# Mutations in a minibinder against a Myxococcales (2Fe-2S)-binding protein

The target is a (2Fe-2S)-binding protein from a Myxococcales bacterium, or possibly one domain of it.

Target sequence: MTDELNLTFLPDGEVVKVARGTKVLAAVLKAGRPIGYACRGLGVCVSCRVRIIGPTSTPSALERVQLATLDEPSAYRLACLCRLEGDASVRADYW

Starting binder, 90 residues: EELEDILVRALGERGFQDFLDELKRILKATPPKSFDDRIAAMGRAMILALRKNGKSRKEMARIFRENARSDMPDAAVVFRSAYDIFIANS

Structure prediction before any mutation:
């Protein structure tokens, strides 16, 4: 597991292999999954919000402000701003 | 380069922190209903932050105009919104 990571999509268990540091949004799109990106990956909306477990990049201050508009801010990351640092599992409310 | 990096460069460290505080306040007070609402909220937060930091009207207009031409679409959209709001309220 040097340069490739497994991203497991829940609940069905589909696995996609991506490079370390890949944005979660890119991995989700590679998997062909529906995901909101009305802001085109700009990081100024919450359309790309996902629930993710595993090593990921630290949320930036701007990401945290955007997430604070959600009912459960700590439950989500913005896929367009979140980079994978190790194997992880991801779920979206709309899969 | 991420949108946050561009914002820090354009607003300065103190200006960026003020921008975050204002953005947080605006989004809480007026929950956004759309992408456009969030963009406008960011524009308004920038105006308030720069004004709080003593930037003149000319300096603010320059900052918005220059960054509205950013090679990064994210930054261009946000700064264009700030510029449009700023001019409309002048």
């Amino acid at each position: 597991m040097t340069d490739e990571l497994n991203l497991t999509f829940l609940p069905d268990g589909e696995v996609v292999k991506v490079a370390r540091g890949t944005k979660v949004l890119a991995a989700v799109l590679k998997a062909g999954r529906p995901i909101g990106y009305a802001c085109r990956g700009l990081g100024v909306c919450v359309s790309c919000r996902v629930r993710i477990i595993g090593p990921t990049s630290t949320p930036s201050a701007l990401e945290r402000v955007q997430l604070a508009t959600l009912d459960e801010p700590s439950a989500y990351r913005l896929a367009c701003l979140c980079r994978l640092e190790g194997d992880a599992s991801v779920r979206a409310d709309y899969w | 380069e991420e949108l946050e990096d561009i914002l820090v460069r354009a607003l300065g460290e103190r200006g960026f922190q003020d921008f975050l505080d204002e953005l947080k306040r605006i989004l809480k007070a007026t929950p956004p209903k759309s992408f456009d609402d969030r963009i406008a909220a960011m524009g308004r937060a920038m105006i308030l932050a720069l004004r709080k930091n003593g930037k003149s009207r000319k300096e603010m207009a320059r900052i918005f105009r220059e960054n509205a031409r950013s090679d990064m679409p994210d930054a261009a959209v946000v700064f264009r919104s700030a510029y449009d709001i700023f001019i409309a309220n002048s």

All structures and binding changes described here are computational predictions, not experimental observations.

## 1. L7F+L23E

Binder Leu7, in helix 1, only grazes target Leu62, while binder Leu23, in helix 2, packs against target Val65. With both mutated, the predicted outcome for binding is a decline, and the starting design remains the running best. No reliable placement on the target emerges. A charge beside the nonpolar Val65 may be costly, but the bulkier Phe7 could also be responsible.

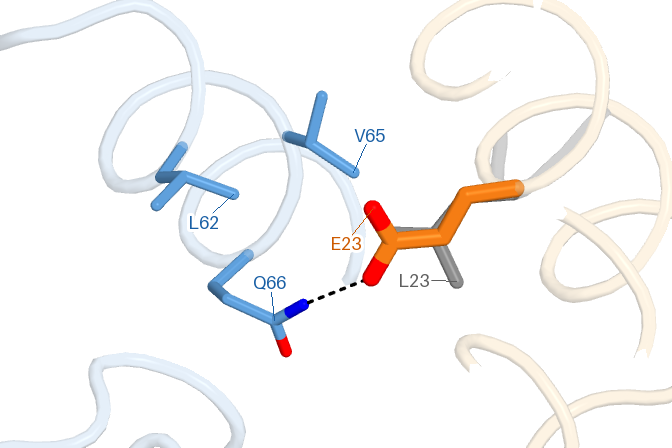
L23E near target Leu62, Val65 and Gln66, with the old side chain gray, the new one orange and target residues blue. The close-ups each come from a single predicted structure, whose polar contacts are dashed; a bond that most other predictions lack is treated as absent in the text.

## 2. E2M+L20F+D74E

Binder Glu2, in a loop, forms salt bridges with target Lys23 and Arg83. Binder Leu20, in helix 2, packs on target Ala61, Leu62 and Val65, and binder Asp74, in helix 5, rests on target Leu42. When all three change, predicted binding gets much worse. The binder's position becomes uncertain, and the effects of the lost charge and the larger side chains cannot be separated here.

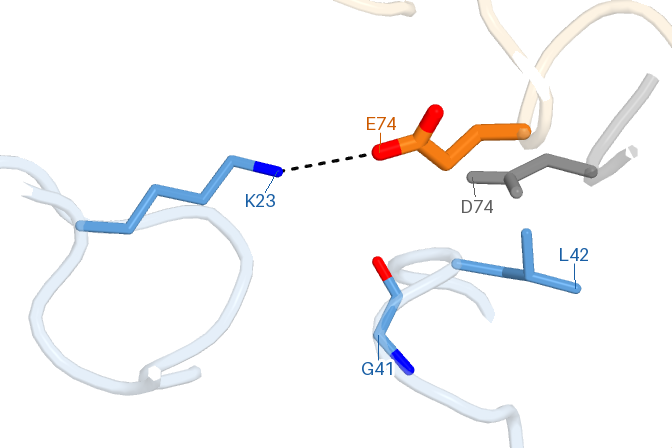
D74E with target Lys23, Gly41 and Leu42.

## 3. E4K+F16L

Binder Glu4, in helix 1, hydrogen-bonds to target Ser60 and the backbone of Ala61 and Leu62. Binder Phe16, in helix 2, just brushes target Ala61. The double mutant is classified as affinity-reducing by prediction, and it has no dependable bound structure. Ala61 and Leu62 begin a target helix, where exposed backbone NH groups typically favor an acceptor such as a carboxylate. Lysine cannot fill that role, although F16L may contribute too.

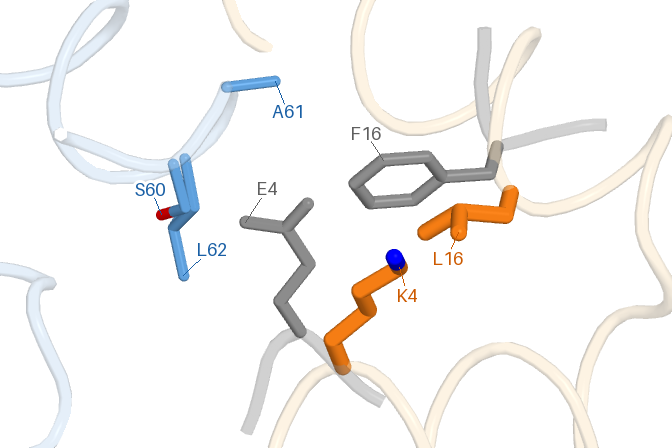
E4K and F16L with target Ser60, Ala61 and Leu62.

## 4. K28F

Consider K28F, in binder helix 2, where the lysine makes no lasting contact with the target. Relative to the running best, computed affinity is neither clearly raised nor lowered. Phe28 packs on target Ala68 and Thr69, but these small side chains may offer the ring little surface to bury. The mutation is not kept.

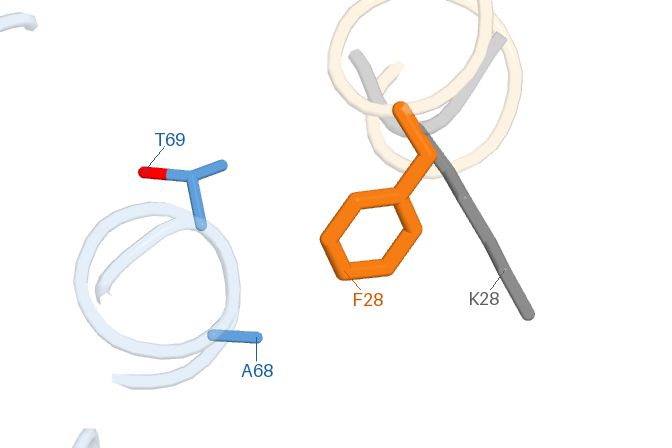
K28F with target Ala68 and Thr69.

## 5. E4W+L27I+I39A

Binder Glu4 hydrogen-bonds to target Ser60, Ala61 and Leu62. Binder Leu27, in helix 2, packs on target Thr69, and binder Ile39, in helix 3, on target Val44. With these three mutations, modelled binding weakens sharply. No trustworthy complex is obtained. Losing the carboxylate is a plausible cause, as is poorer packing by the reshaped or shortened hydrophobic side chains.

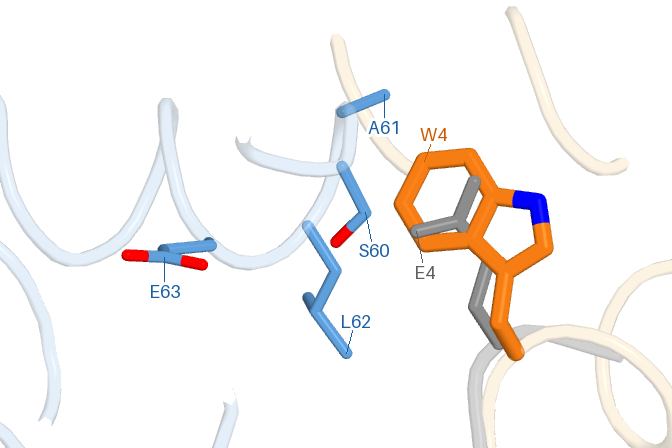
E4W with target Ser60, Ala61, Leu62 and Glu63, the variant overlaid on the earlier design's pose.

## 6. E4R

Here the only change is to binder Glu4, the partner of target Ser60 and the neighboring backbone. Compared with the running best, the computed outcome is strongly negative for binding. The binder no longer has a well-defined position. This isolates position 4 as important, probably because arginine puts hydrogen-bond donors and a positive charge where the start of the target helix favors an acceptor.

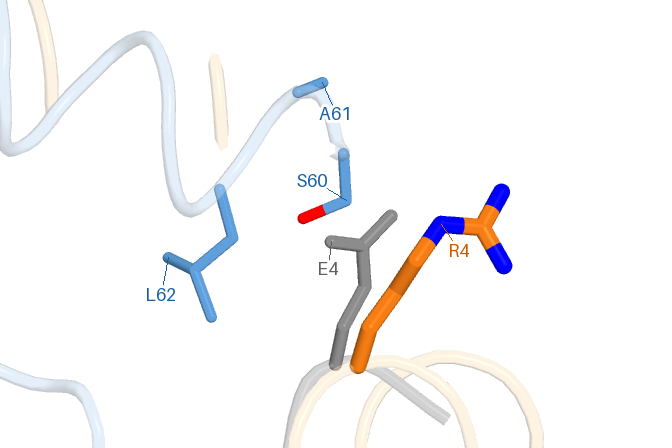
E4R with target Ser60, Ala61 and Leu62.

## 7. E4L+D74Y

Two acidic binder residues are replaced: Glu4, bonded to target Ser60, Ala61 and Leu62, and Asp74, which lies against target Leu42. The expected result is a decline in binding. How this variant would sit on the target is unresolved. Leucine's side chain cannot hydrogen-bond, which could account for the loss, so the effect of Tyr74 remains unknown.

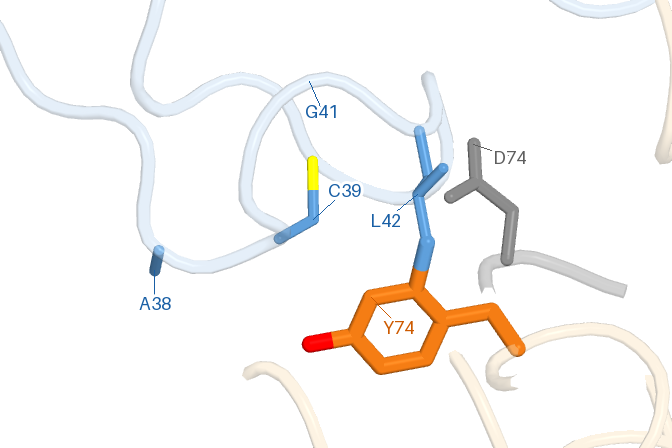
D74Y with target Ala38, Cys39, Gly41 and Leu42.

## 8. E2Y

E2Y removes the binder carboxylate that pairs with target Lys23 and Arg83. Predicted binding stays about where it was, and the running best is unchanged. Tyr2 makes no persistent contact with the target. The salt bridges therefore seem to contribute little, perhaps because ion pairs on a flexible chain end compete with water.

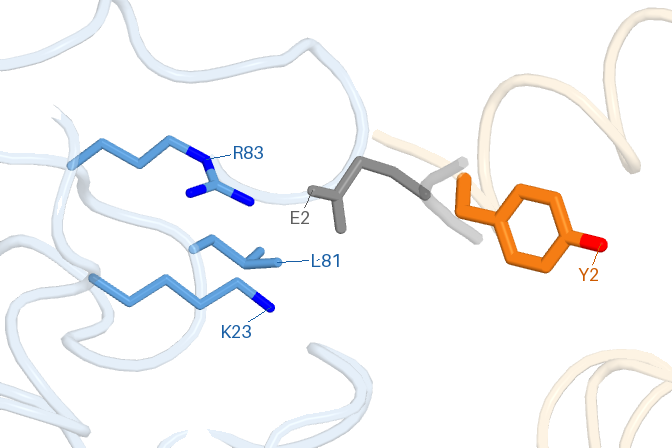
E2Y with target Lys23, Leu81 and Arg83.

## 9. L20F

Binder Leu20 packs against Ala61, Leu62 and Val65 on the target helix. Its phenylalanine mutant is classified as strongly affinity-reducing in the prediction. No credible binding arrangement is found. Both side chains are hydrophobic, so shape is the likely issue: a rigid ring may not fit where leucine does. This mutation alone could account for the result of design 2.

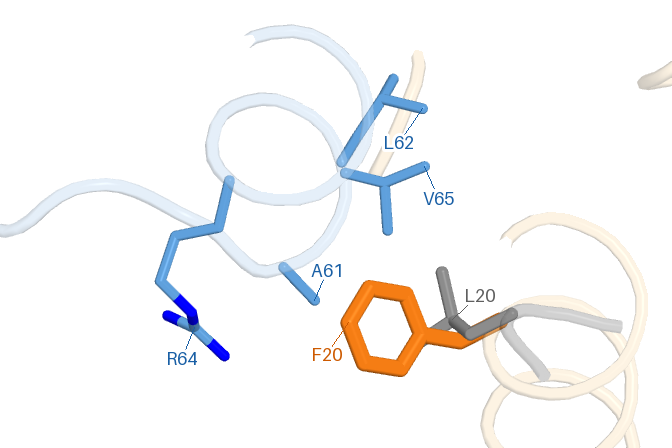
L20F with target Ala61, Leu62, Arg64 and Val65.

## 10. L20Q+K24R+L27S

Consider three mutations along binder helix 2, where Leu20 touches target Ala61, Leu62 and Val65, Lys24 touches Val65, and Leu27 touches Thr69. Predicted affinity is greatly lowered. The placement of the binder is unreliable. Making both leucines polar probably strips hydrophobic cover from the target helix, though no single mutation can be blamed.

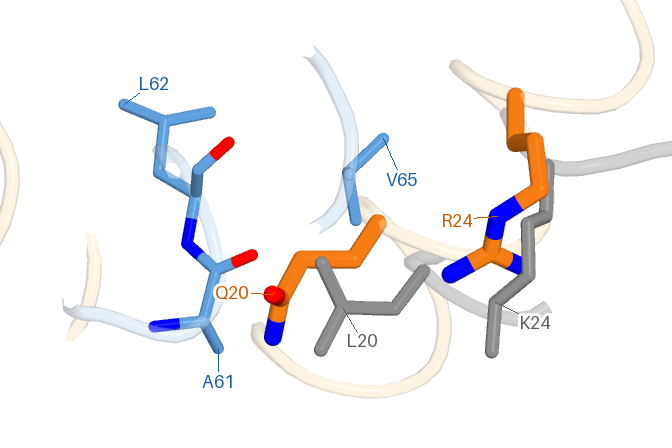
L20Q and K24R with target Ala61, Leu62 and Val65.

## 11. L3I+E4R+F35A

In binder helix 1, Leu3 packs on target Leu62 and Glu4 makes its hydrogen bonds around target Ser60. Binder Phe35, in helix 3, covers target Cys39, Leu42 and Val44. With the triple mutation, computed binding weakens. The complex is again poorly defined. Since E4R is damaging by itself, this result says little about L3I or F35A.

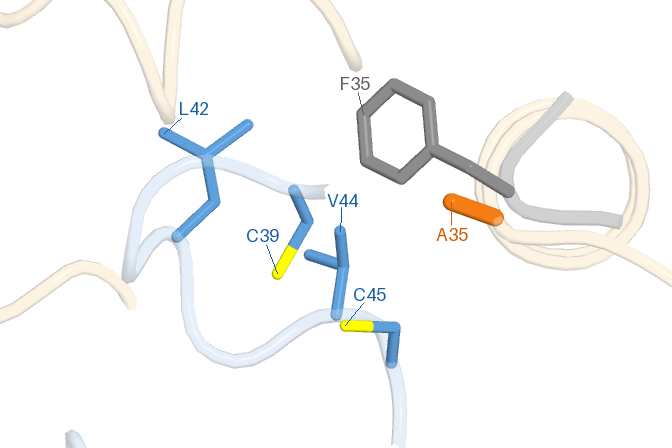
F35A with target Cys39, Leu42, Val44 and Cys45.

## 12. E2D+I39L

These conservative mutations affect binder Glu2, paired with target Lys23 and Arg83, and binder Ile39, packed on target Val44. Against the running best, the computed outcome is essentially flat for binding, and neither is kept. Both new residues lack stable target contacts, and binder Leu20 loses its contact with target Leu62. As in design 8, the salt bridges appear dispensable, and so may be the Ile39 contact.

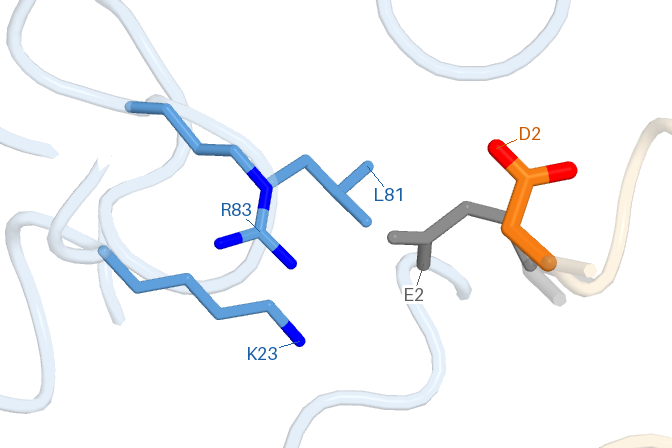
E2D with target Lys23, Leu81 and Arg83.

## 13. L20M

Methionine replaces binder Leu20, which sits on target Ala61, Leu62 and Val65. The predicted outcome is a decline in binding. No convincing bound structure results. Methionine is hydrophobic and similar in size, but unbranched and more flexible. Together with L20F, this suggests that the site prefers leucine's particular shape.

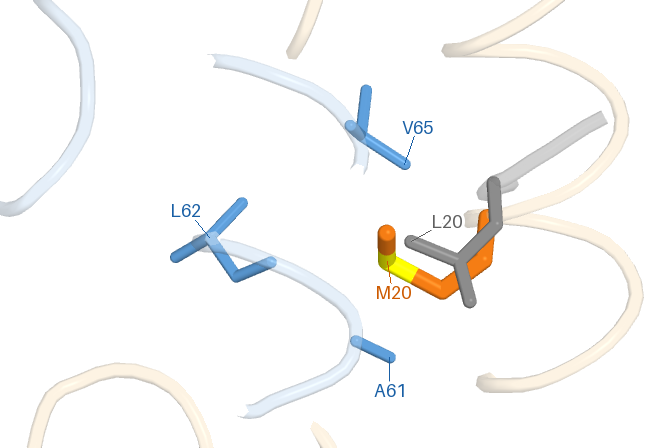
L20M with target Ala61, Leu62 and Val65.

## 14. L23N

L23N puts a small, neutral, polar side chain in place of the binder leucine that packs on target Val65. Predicted binding gets much better, and this design becomes the running best. Asn23 still contacts Val65, and binder Arg38 now packs on target Thr69. These modest changes do not explain the size of the gain. A shorter side chain may let the helices settle together, without the charge that Glu23 brings in design 1.

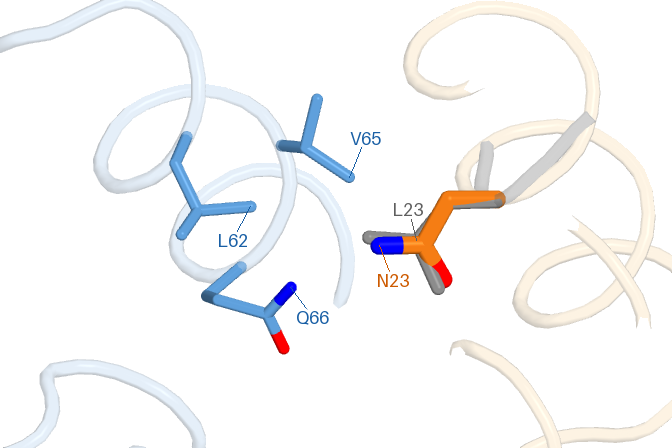
L23N with target Leu62, Val65 and Gln66.

## 15. F35A+V77W

In the running best, binder Phe35 packs on target Cys39 and Val44, while binder Val77, in helix 5, scarcely reaches target Leu42. The double mutant is classified as affinity-enhancing by prediction, and both mutations are carried forward. Ala35 contacts target Ala38, Trp77 packs on target Cys39, Arg40 and Leu42, and binder Phe19 gains contact with target Leu62. The tryptophan may take over coverage of this target loop as the phenylalanine vacates it, but neither mutation is tested alone.

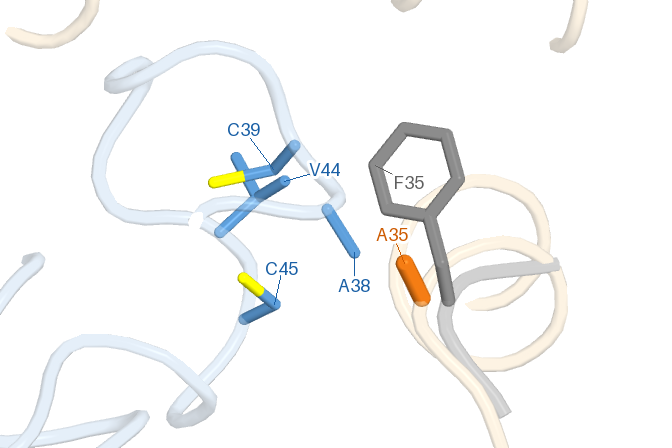
F35A with target Ala38, Cys39, Val44 and Cys45.

## 16. F19L+K24L+R25K

Consider three mutations in binder helix 2, where Phe19 packs on target Leu62, Lys24 packs on target Val65, and Arg25 has no regular target contact. Modelled affinity is raised, making this the running best.

Leu24 packs on Val65, while Leu19 and Lys25 make no consistent target contact. Binder Leu20 packs on Val65, binder Asn23 gains a hydrogen bond to target Gln66, and binder Asp74 forms a salt bridge with target Arg40. Binder Arg38 stops packing on target Thr69, and binder Met42 on target Leu62. Leucine plausibly suits the nonpolar Val65 better than lysine does, but the gain belongs to the set as a whole.

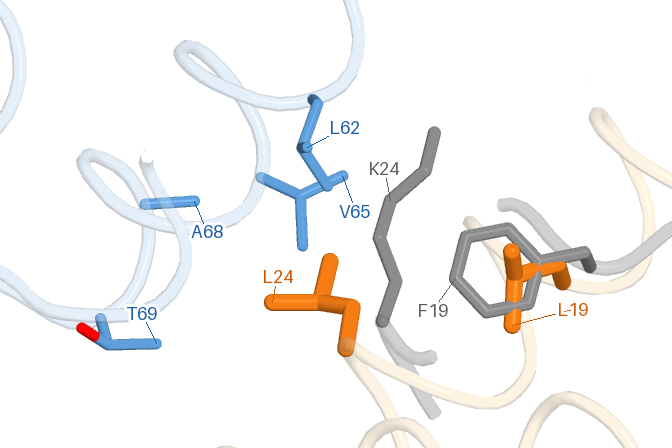
K24L and F19L with target Leu62, Val65, Ala68 and Thr69.

## 17. E4Y

In the running best, binder Glu4 still hydrogen-bonds to target Ser60 and the backbone of Ala61 and Leu62. With E4Y, predicted binding weakens, so the glutamate stays. Tyr4 packs on Ser60 but makes none of those bonds. Aromatic packing is apparently a poor substitute for a carboxylate at the start of the target helix.

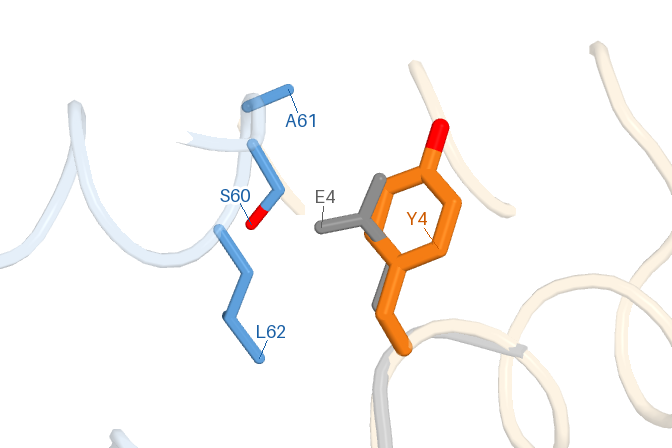
E4Y with target Ser60, Ala61 and Leu62.

## 18. E4T+W77Y

Binder Glu4 holds its hydrogen bonds to target Ser60, Ala61 and Leu62, and binder Trp77 packs on target Cys39 and Arg40. With both replaced, the computed outcome is negative for binding. Thr4 only skims target Ser60 and Leu62, and Tyr77 only skims target Arg40 and Leu42. The bond from binder Asn23 to target Gln66 also disappears. Both new side chains may be too small to replace the original contacts, and their separate effects are unknown.

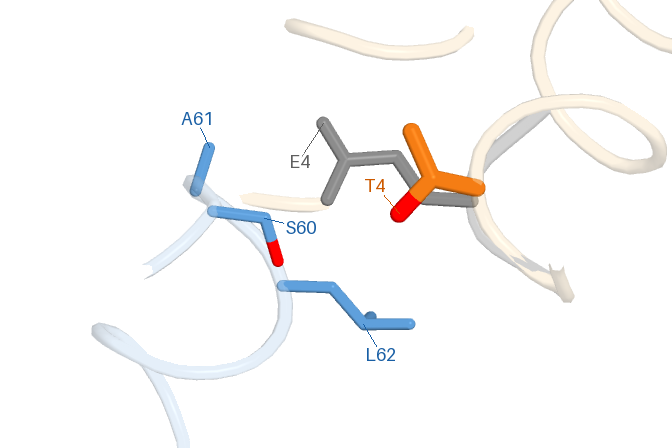
E4T with target Ser60, Ala61 and Leu62.

## 19. L3E+I39R

Charges replace two hydrophobic binder residues: Leu3, which packs on target Leu42 and Leu62, and Ile39, which packs on target Val44. The predicted outcome is a large decline in binding, and the running best stands.

Glu3 lies against target Gly41, Leu42 and Leu81, while Arg39 hardly meets target Val44. Binder Val78 gains contact with target Leu42, but binder Asn23 loses target Val65 and Gln66, and binder Glu2 loses target Lys23. Charges on this nonpolar surface probably disturb the wider fit, though either mutation could dominate.

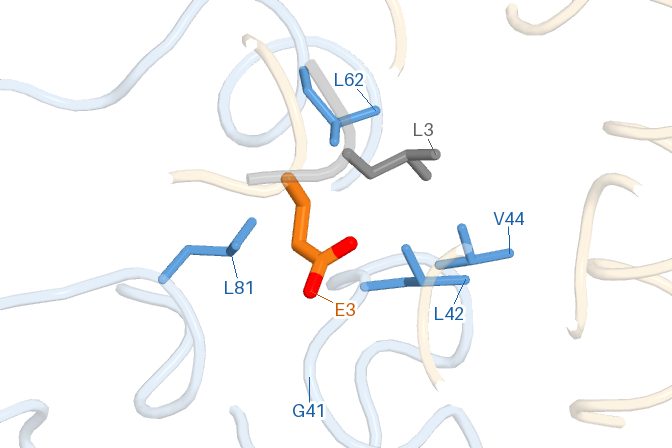
L3E with target Gly41, Leu42, Val44, Leu62 and Leu81.

## The final design

The overall best is design 16, which carries F19L+L23N+K24L+R25K+F35A+V77W. It is predicted to bind far better than the starting design, and its interface is modelled with confidence.

Final sequence: EELEDILVRALGERGFQDLLDENLKILKATPPKSADDRIAAMGRAMILALRKNGKSRKEMARIFRENARSDMPDAAWVFRSAYDIFIANS

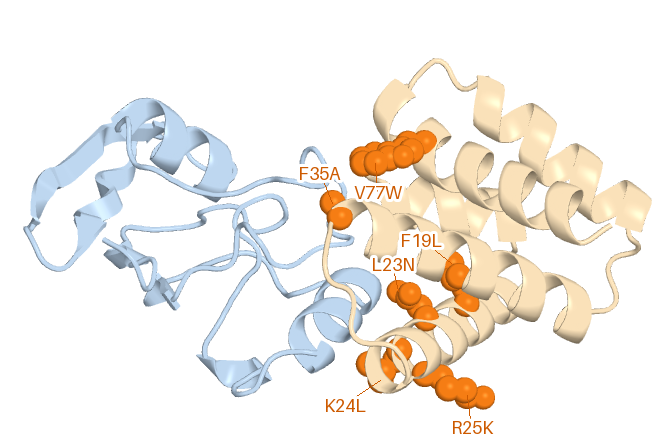
The final complex, with the target pale blue, the binder pale orange and side chains that differ from the start as orange spheres.

## What the target wants from a binder

At the start of the target helix, the predictions favor glutamate at binder position 4, hydrogen-bonded to target Ser60 and the backbone of Ala61 and Leu62. Every design that replaces it fares worse, whether the substitute is basic, aliphatic, aromatic or small and polar.

Along that helix, they favor leucine at binder position 20 over phenylalanine or methionine, and asparagine over leucine at 23, beside target Val65 and Gln66. Asn23 gives the largest predicted gain. Binder Leu24 and Leu27 add nonpolar cover on target Val65 and Thr69. Binder Arg38 packs on target Val44, Cys45 and Val46 and hydrogen-bonds to Gln66 and Thr69, although its importance is untested.

At the target loop spanning Ala38 to Val44, the predictions favor a small residue at binder position 35 paired with a large aromatic at 77, as in Ala35 with Trp77. Binder Asp74 pairs with target Arg40 nearby. Binder positions 3 and 39 appear best left hydrophobic, since charging both is predicted to be very costly. By contrast, keeping the salt bridges at binder position 2 or adding an aromatic ring at 28 brings little predicted benefit.